# Substitutions in a minibinder against a LytTR family regulator

The target is a LytTR family transcriptional regulator from Bacillota, or possibly one domain of it.

Target sequence: MDVRIQFIEDDKLGDDIEITVRAAERNKRAKKLLAALSNHSNQLTLSQLFQEKYHLNASRIILIMRDGRYVTAKTAEGDYTIKDALARVEELLDPAWFVRISQSEIINLKYLKKWDFVGGGIIKVKMEHDIVSYASRRYAKKIHEMFLKRRAKR

Starting binder sequence: MKVEIQPFFDDYIVFLEKDDGGLLPLVAAFSLEEAEEIKKVLEENLEETPEELMERADKVVEKYQ

All structures and outcomes described here are computed predictions, and none rests on a measurement.

Mutant 1. The binder receives Asp11Ser in strand 2 and Asp20Asn in a loop. Asp11 hydrogen-bonds to target His144, while Asp20 bonds through its backbone to target Lys113 and lies near target Glu128. Predicted binding is stronger, and this mutant becomes the parent sequence for further substitution. Ser11 keeps the His144 bond, and Asn20 forms one with Glu128. Relief of repulsion between two acids is a plausible cause, though neither substitution is tested alone.

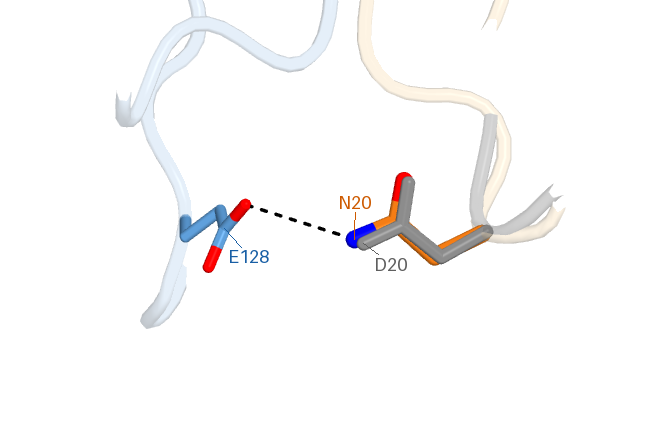
Asp20Asn beside target Glu128, with the old binder laid onto the new pose, the old side chain gray, the new one orange and the target blue. The close-ups each come from a single predicted structure, whose polar contacts are dashed; a bond that most other predictions lack is treated as absent in the text.

Mutant 2. Val27Ile in strand 3 accompanies Asp58Gln in helix 2. Val27 only grazes target Arg154, against which Asp58 packs and forms a salt bridge. The pair strengthens predicted binding and is retained. Ile27 rests against target Arg150 and Arg151, and Gln58 hydrogen-bonds to the target backbone at Arg150 and Ala152. Together these contacts appear to outweigh the lost salt bridge.

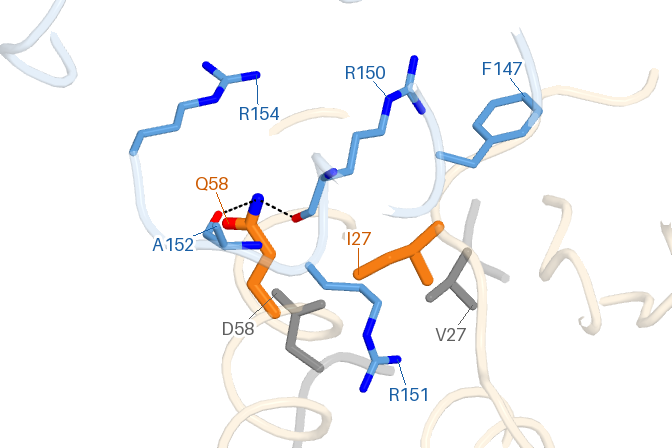
Asp58Gln and Val27Ile with target Phe147, Arg150, Arg151, Ala152 and Arg154.

Mutant 3. Phe30Lys replaces a loop residue lying against target Leu148 and Arg151. Binding is predicted to be stronger, so the lysine stays. Lys30 contacts Arg151 despite their shared positive charge, which does not explain the gain. A new backbone hydrogen bond between binder Ala28 and target Phe147 may contribute.

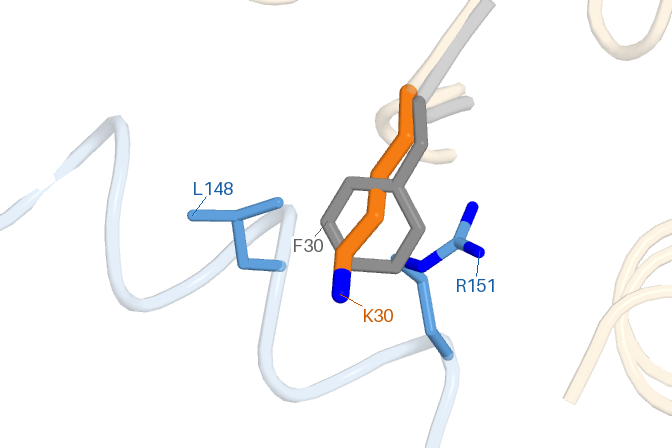
Phe30Lys with target Leu148 and Arg151.

Mutant 4. Gly22Glu adds a side chain in strand 3, where the glycine scarcely reaches target Leu112 and Lys113. Predicted binding weakens, and the parent sequence stands. Glu22 forms a salt bridge with Lys113 but also approaches the acidic target Glu128, and binder Lys18 and Asn20 lose their hydrogen bonds to the target. The repulsion and lost bonds probably cost more than the bridge provides.

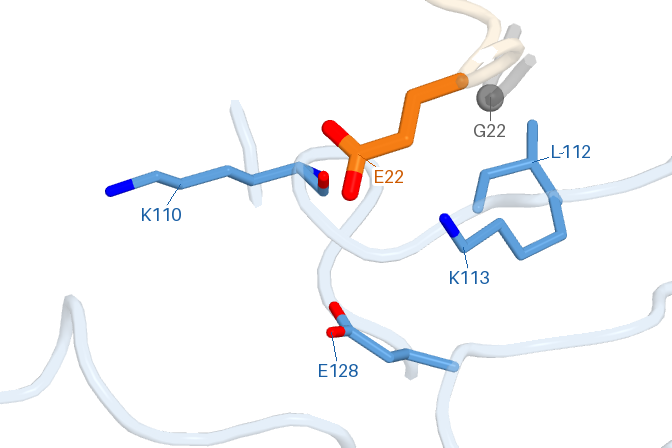
Gly22Glu with target Lys110, Leu112, Lys113 and Glu128.

Mutant 5. Glu44Ala shortens a helix 1 residue that has no lasting contact with the target. Predicted binding is essentially unchanged, and the substitution is not kept. Ala44 is likewise outside the interface, which presumably explains the indifference.

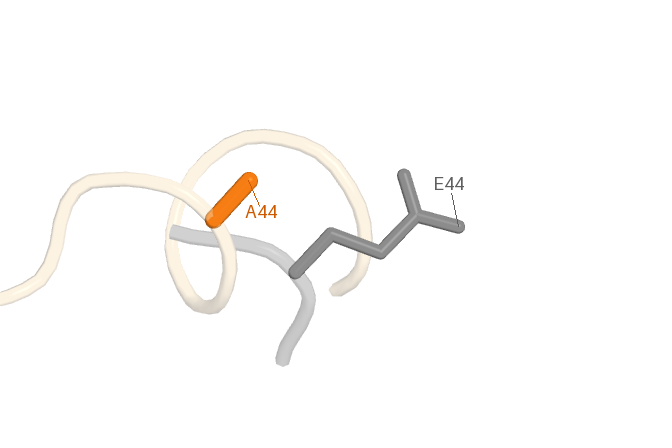
Glu44Ala, with no target residue near enough to draw.

Mutant 6. Gly22Asn in strand 3 is combined with Ala57Gly and Glu62Ala in helix 2. Gly22 brushes target Leu112 and Lys113, Glu62 brushes target Lys153, and Ala57 has no consistent partner. The result is stronger predicted binding, and all three enter the parent sequence. Asn22 lies against Lys113 and hydrogen-bonds to target Glu128, while binder Asn20 gives up its bonds to both. Neither Gly57 nor Ala62 engages the target. A neutral amide may suit the neighbourhood of Glu128 better than glutamate does, but the gain cannot be assigned to Asn22 alone.

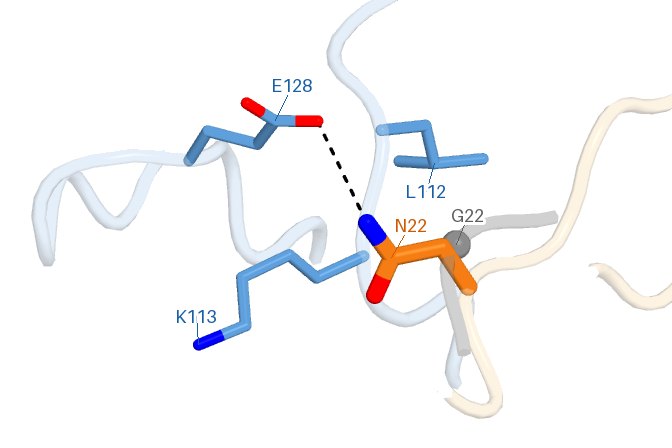
Gly22Asn with target Leu112, Lys113 and Glu128.

Mutant 7. Glu17Lys in strand 2 and Lys40Glu in helix 1 reverse two charges, neither in steady contact with the target. The mutant is predicted to bind more weakly and is dropped. The new side chains also stay clear of the target, so any effect is probably indirect: binder Phe9 parts from target Phe117, and binder Lys18 loses its bond to target Lys110.

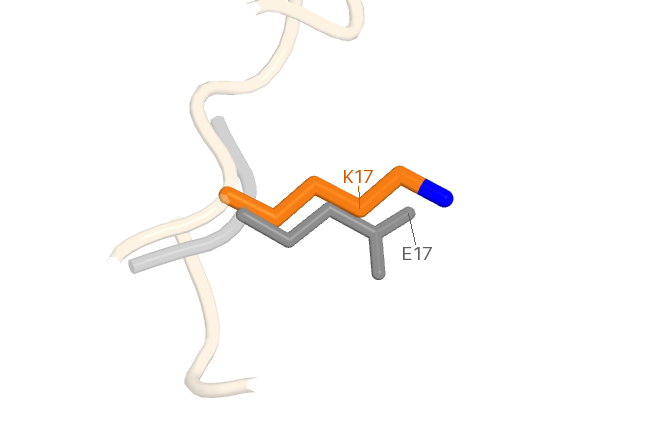
Glu17Lys, with no target residue within drawing range.

Mutant 8. Glu34Asp in helix 1 is paired with Glu51Leu in helix 2. Glu34 forms a salt bridge with target Arg151, while Glu51 forms one with target Lys110 and both packs against and hydrogen-bonds to target Trp97. Predicted binding is far weaker, and both glutamates remain. Asp34 seems too short to reach Arg151, which also loses its contacts with binder Ile27 and Ala28. Leu51 only skims target Asp15 and Trp97, and its side chain cannot make polar bonds. Either loss could contribute.

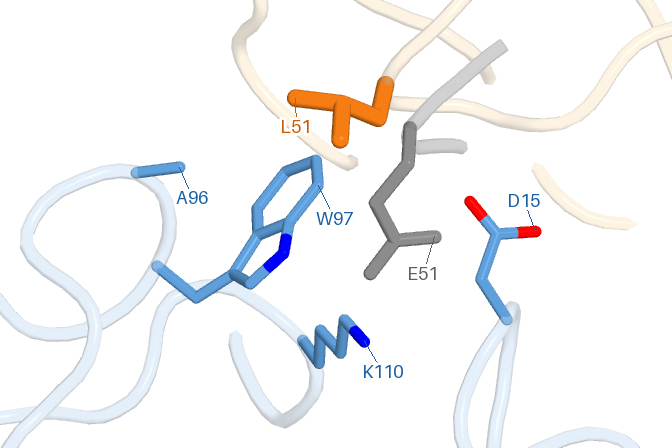
Glu51Leu with target Asp15, Ala96, Trp97 and Lys110.

Mutant 9. Lys63Arg exchanges basic residues at a helix 2 position with no regular target partner. There is little change in predicted binding, and the parent sequence is kept. Arg63 preserves the charge and finds no partner either, consistent with a neutral result.

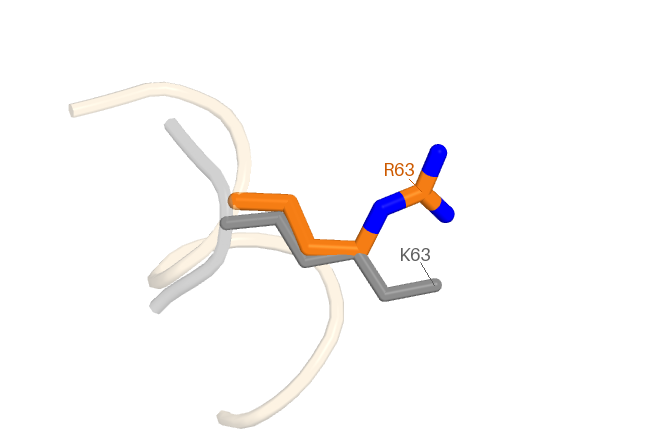
Lys63Arg, with no target residue close enough to show.

Mutant 10. Ala29Arg enlarges a strand 3 residue that lightly touches target Arg151. It makes predicted binding much weaker and is discarded. Arg29 hydrogen-bonds to the backbone of target Leu148, but Arg151 loses its packing with binder Ile27 and its bond to binder Ala28. A bulky, positive neighbour may push Arg151 out of place.

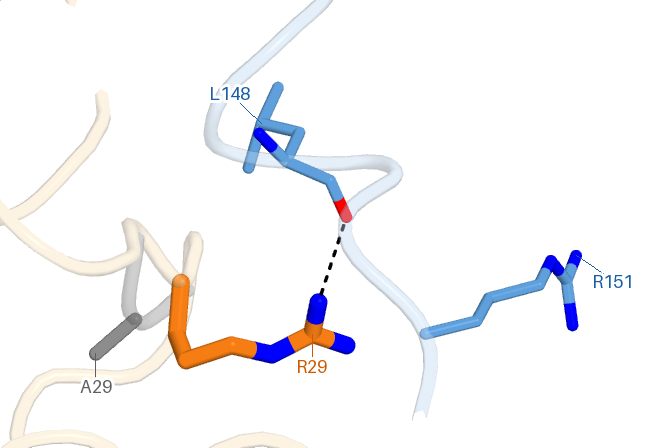
Ala29Arg with target Leu148 and Arg151.

Mutant 11. Glu34Gln removes the charge from the helix 1 residue that pairs with target Arg151. Weaker predicted binding follows, so Glu34 is retained. Gln34 makes no stable target contact, and Arg151 again loses its contacts with binder Ile27 and Ala28. Since glutamine keeps the length and aspartate the charge, yet neither holds Arg151, the interaction appears to need both.

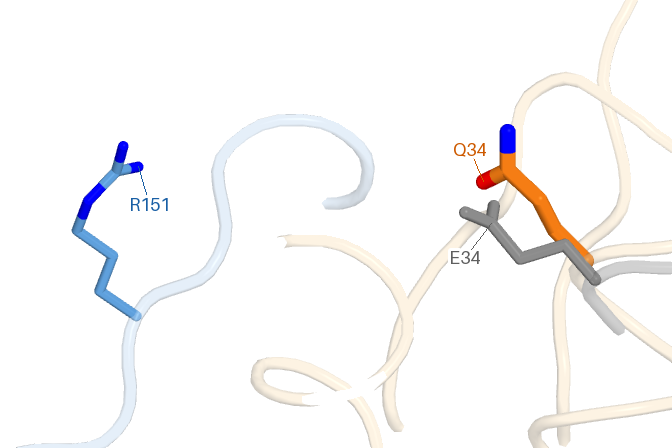
Glu34Gln with target Arg151.

Mutant 12. Ile27Trp in strand 3 comes with Glu51Arg in helix 2. Ile27 rests on target Arg151, and Glu51 engages target Trp97 and Lys110. Predicted binding weakens sharply, and neither is adopted. Trp27 lies against target Arg150 and Arg151, while Arg51 trades the glutamate's partners for salt bridges with target Asp15 and Asp94. Binder Leu24 also parts from Lys110, and binder Leu26 from Trp97. Disruption around Trp97 would fit mutant 8 as well, although the bulk of Trp27 may share responsibility.

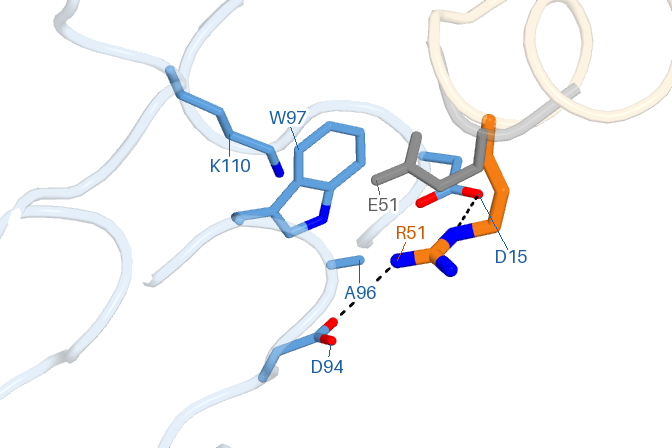
Glu51Arg with target Asp15, Asp94, Ala96, Trp97 and Lys110.

Mutant 13. Ser11Tyr places a ring in strand 2, where the serine touches and hydrogen-bonds to target His144. This mutant has far weaker predicted binding and is set aside. Tyr11 contacts His144 and target Leu148 without the hydrogen bond, and binder Lys30 loses its contact with Leu148. Aspartate and serine both make that bond, suggesting that the site suits a small polar residue.

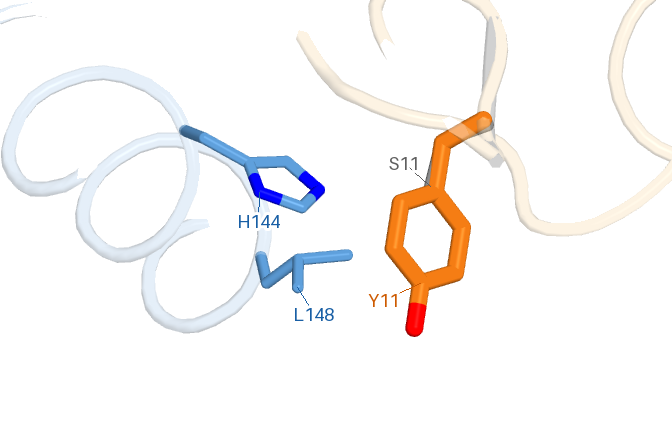
Ser11Tyr with target His144 and Leu148, the old binder laid onto the new pose.

Mutant 14. Ile13Val, Leu26Phe and Met54Ile alter strand 2, strand 3 and helix 2, respectively. Ile13 contacts target Phe147, Leu26 and Met54 both lie against target Trp97, and Met54 also meets target Arg150. Binding is predicted to be much weaker, leaving the parent sequence in place. Val13 and Ile54 keep those partners, whereas Phe26 retains a backbone bond to Arg150 but leaves Trp97. Binder Phe9, Ser11 and Lys18 also lose contacts. The altered shapes may shift the overall fit, but no single cause can be isolated.

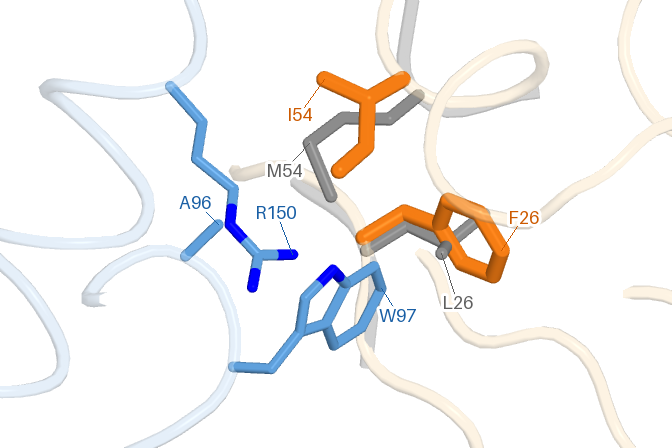
Met54Ile and Leu26Phe with target Ala96, Trp97 and Arg150.

Mutant 15. Phe8Trp enlarges a strand 1 ring nestled among target Trp115, Phe117, Ile123 and His144. Predicted binding is weaker, and Phe8 stays. Trp8 keeps all these partners, reaches target Ile143 and adds a backbone hydrogen bond to His144. The contacts therefore do not account for the decline, though the larger ring may fit less comfortably.

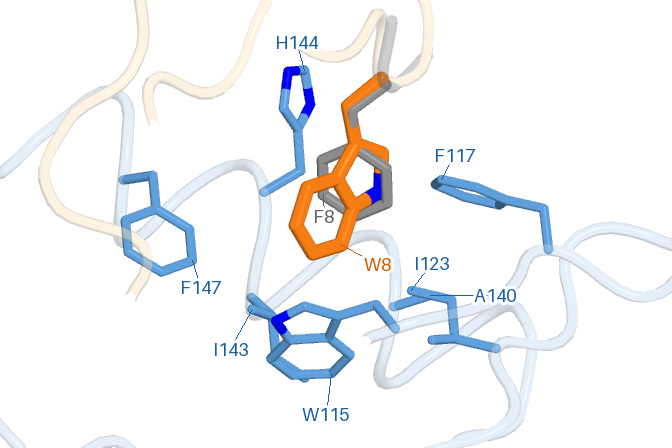
Phe8Trp among target residues including Trp115, Phe117, Ile123, Ile143 and His144.

Mutant 16. Leu24Phe changes a strand 3 residue seated against target Trp97, Leu109 and Lys110. The substitution greatly weakens predicted binding and is not carried forward. Phe24 still meets Trp97 and Lys110 but loses Leu109, and the adjacent binder Pro25 leaves target Trp115. A flat ring probably cannot settle where the branched leucine does.

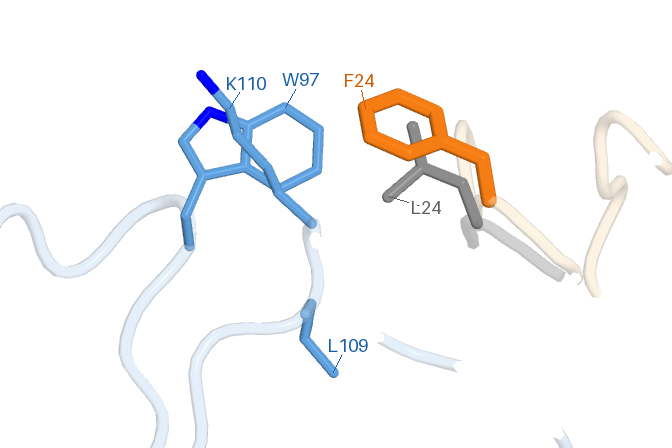
Leu24Phe with target Trp97, Leu109 and Lys110.

The best design overall is mutant 6, whose predicted binding is far stronger than that of the starting binder and whose interface is modelled with confidence. It carries Asp11Ser, Asp20Asn, Gly22Asn, Val27Ile, Phe30Lys, Ala57Gly, Asp58Gln and Glu62Ala.

Final binder sequence: MKVEIQPFFDSYIVFLEKDNGNLLPLIAAKSLEEAEEIKKVLEENLEETPEELMERGQKVVAKYQ

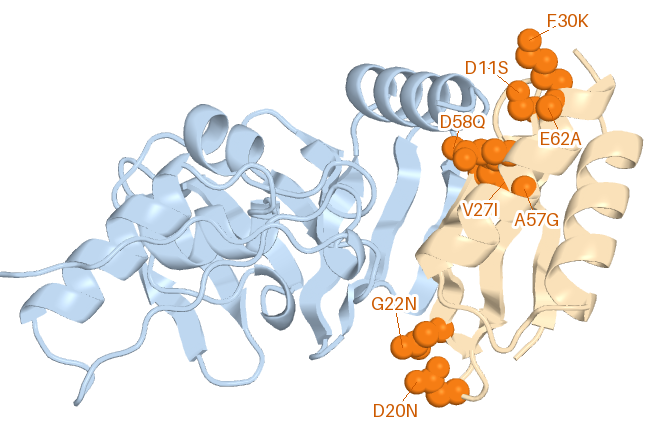
The final complex, with the target pale blue, the binder pale orange and side chains that differ from the start as orange spheres.

The predictions favor a binder that covers two hydrophobic regions of this target with side chains of closely matched size. Binder Phe8, Phe9, Ile13, Phe15 and Pro25 cover the surface around target Trp115, Phe117, His144 and Phe147, while binder Leu24, Leu26, Pro50 and Met54 gather around target Trp97. Single substitutions support phenylalanine over tryptophan at position 8 and leucine over phenylalanine at position 24.

Among the binder's polar positions, the predictions favor glutamate at 34 to pair with target Arg151, and a small hydrogen-bonding residue at 11 facing target His144. Lysine is preferred to phenylalanine at 30, for unclear reasons. Less direct evidence, from combined substitutions, supports glutamate at 51 beside target Trp97 and Lys110, neutral amides at 20 and 22 near target Glu128, and isoleucine at 27 with glutamine at 58 along target Arg150 and Arg151.

The changes to avoid, according to the predictions, are an acid next to target Glu128, a long basic residue at binder position 29, loss of the charge at 34, and larger aromatic side chains at 8, 11 or 24. A new contact is no assurance of stronger predicted binding, particularly when it displaces contacts the binder already makes.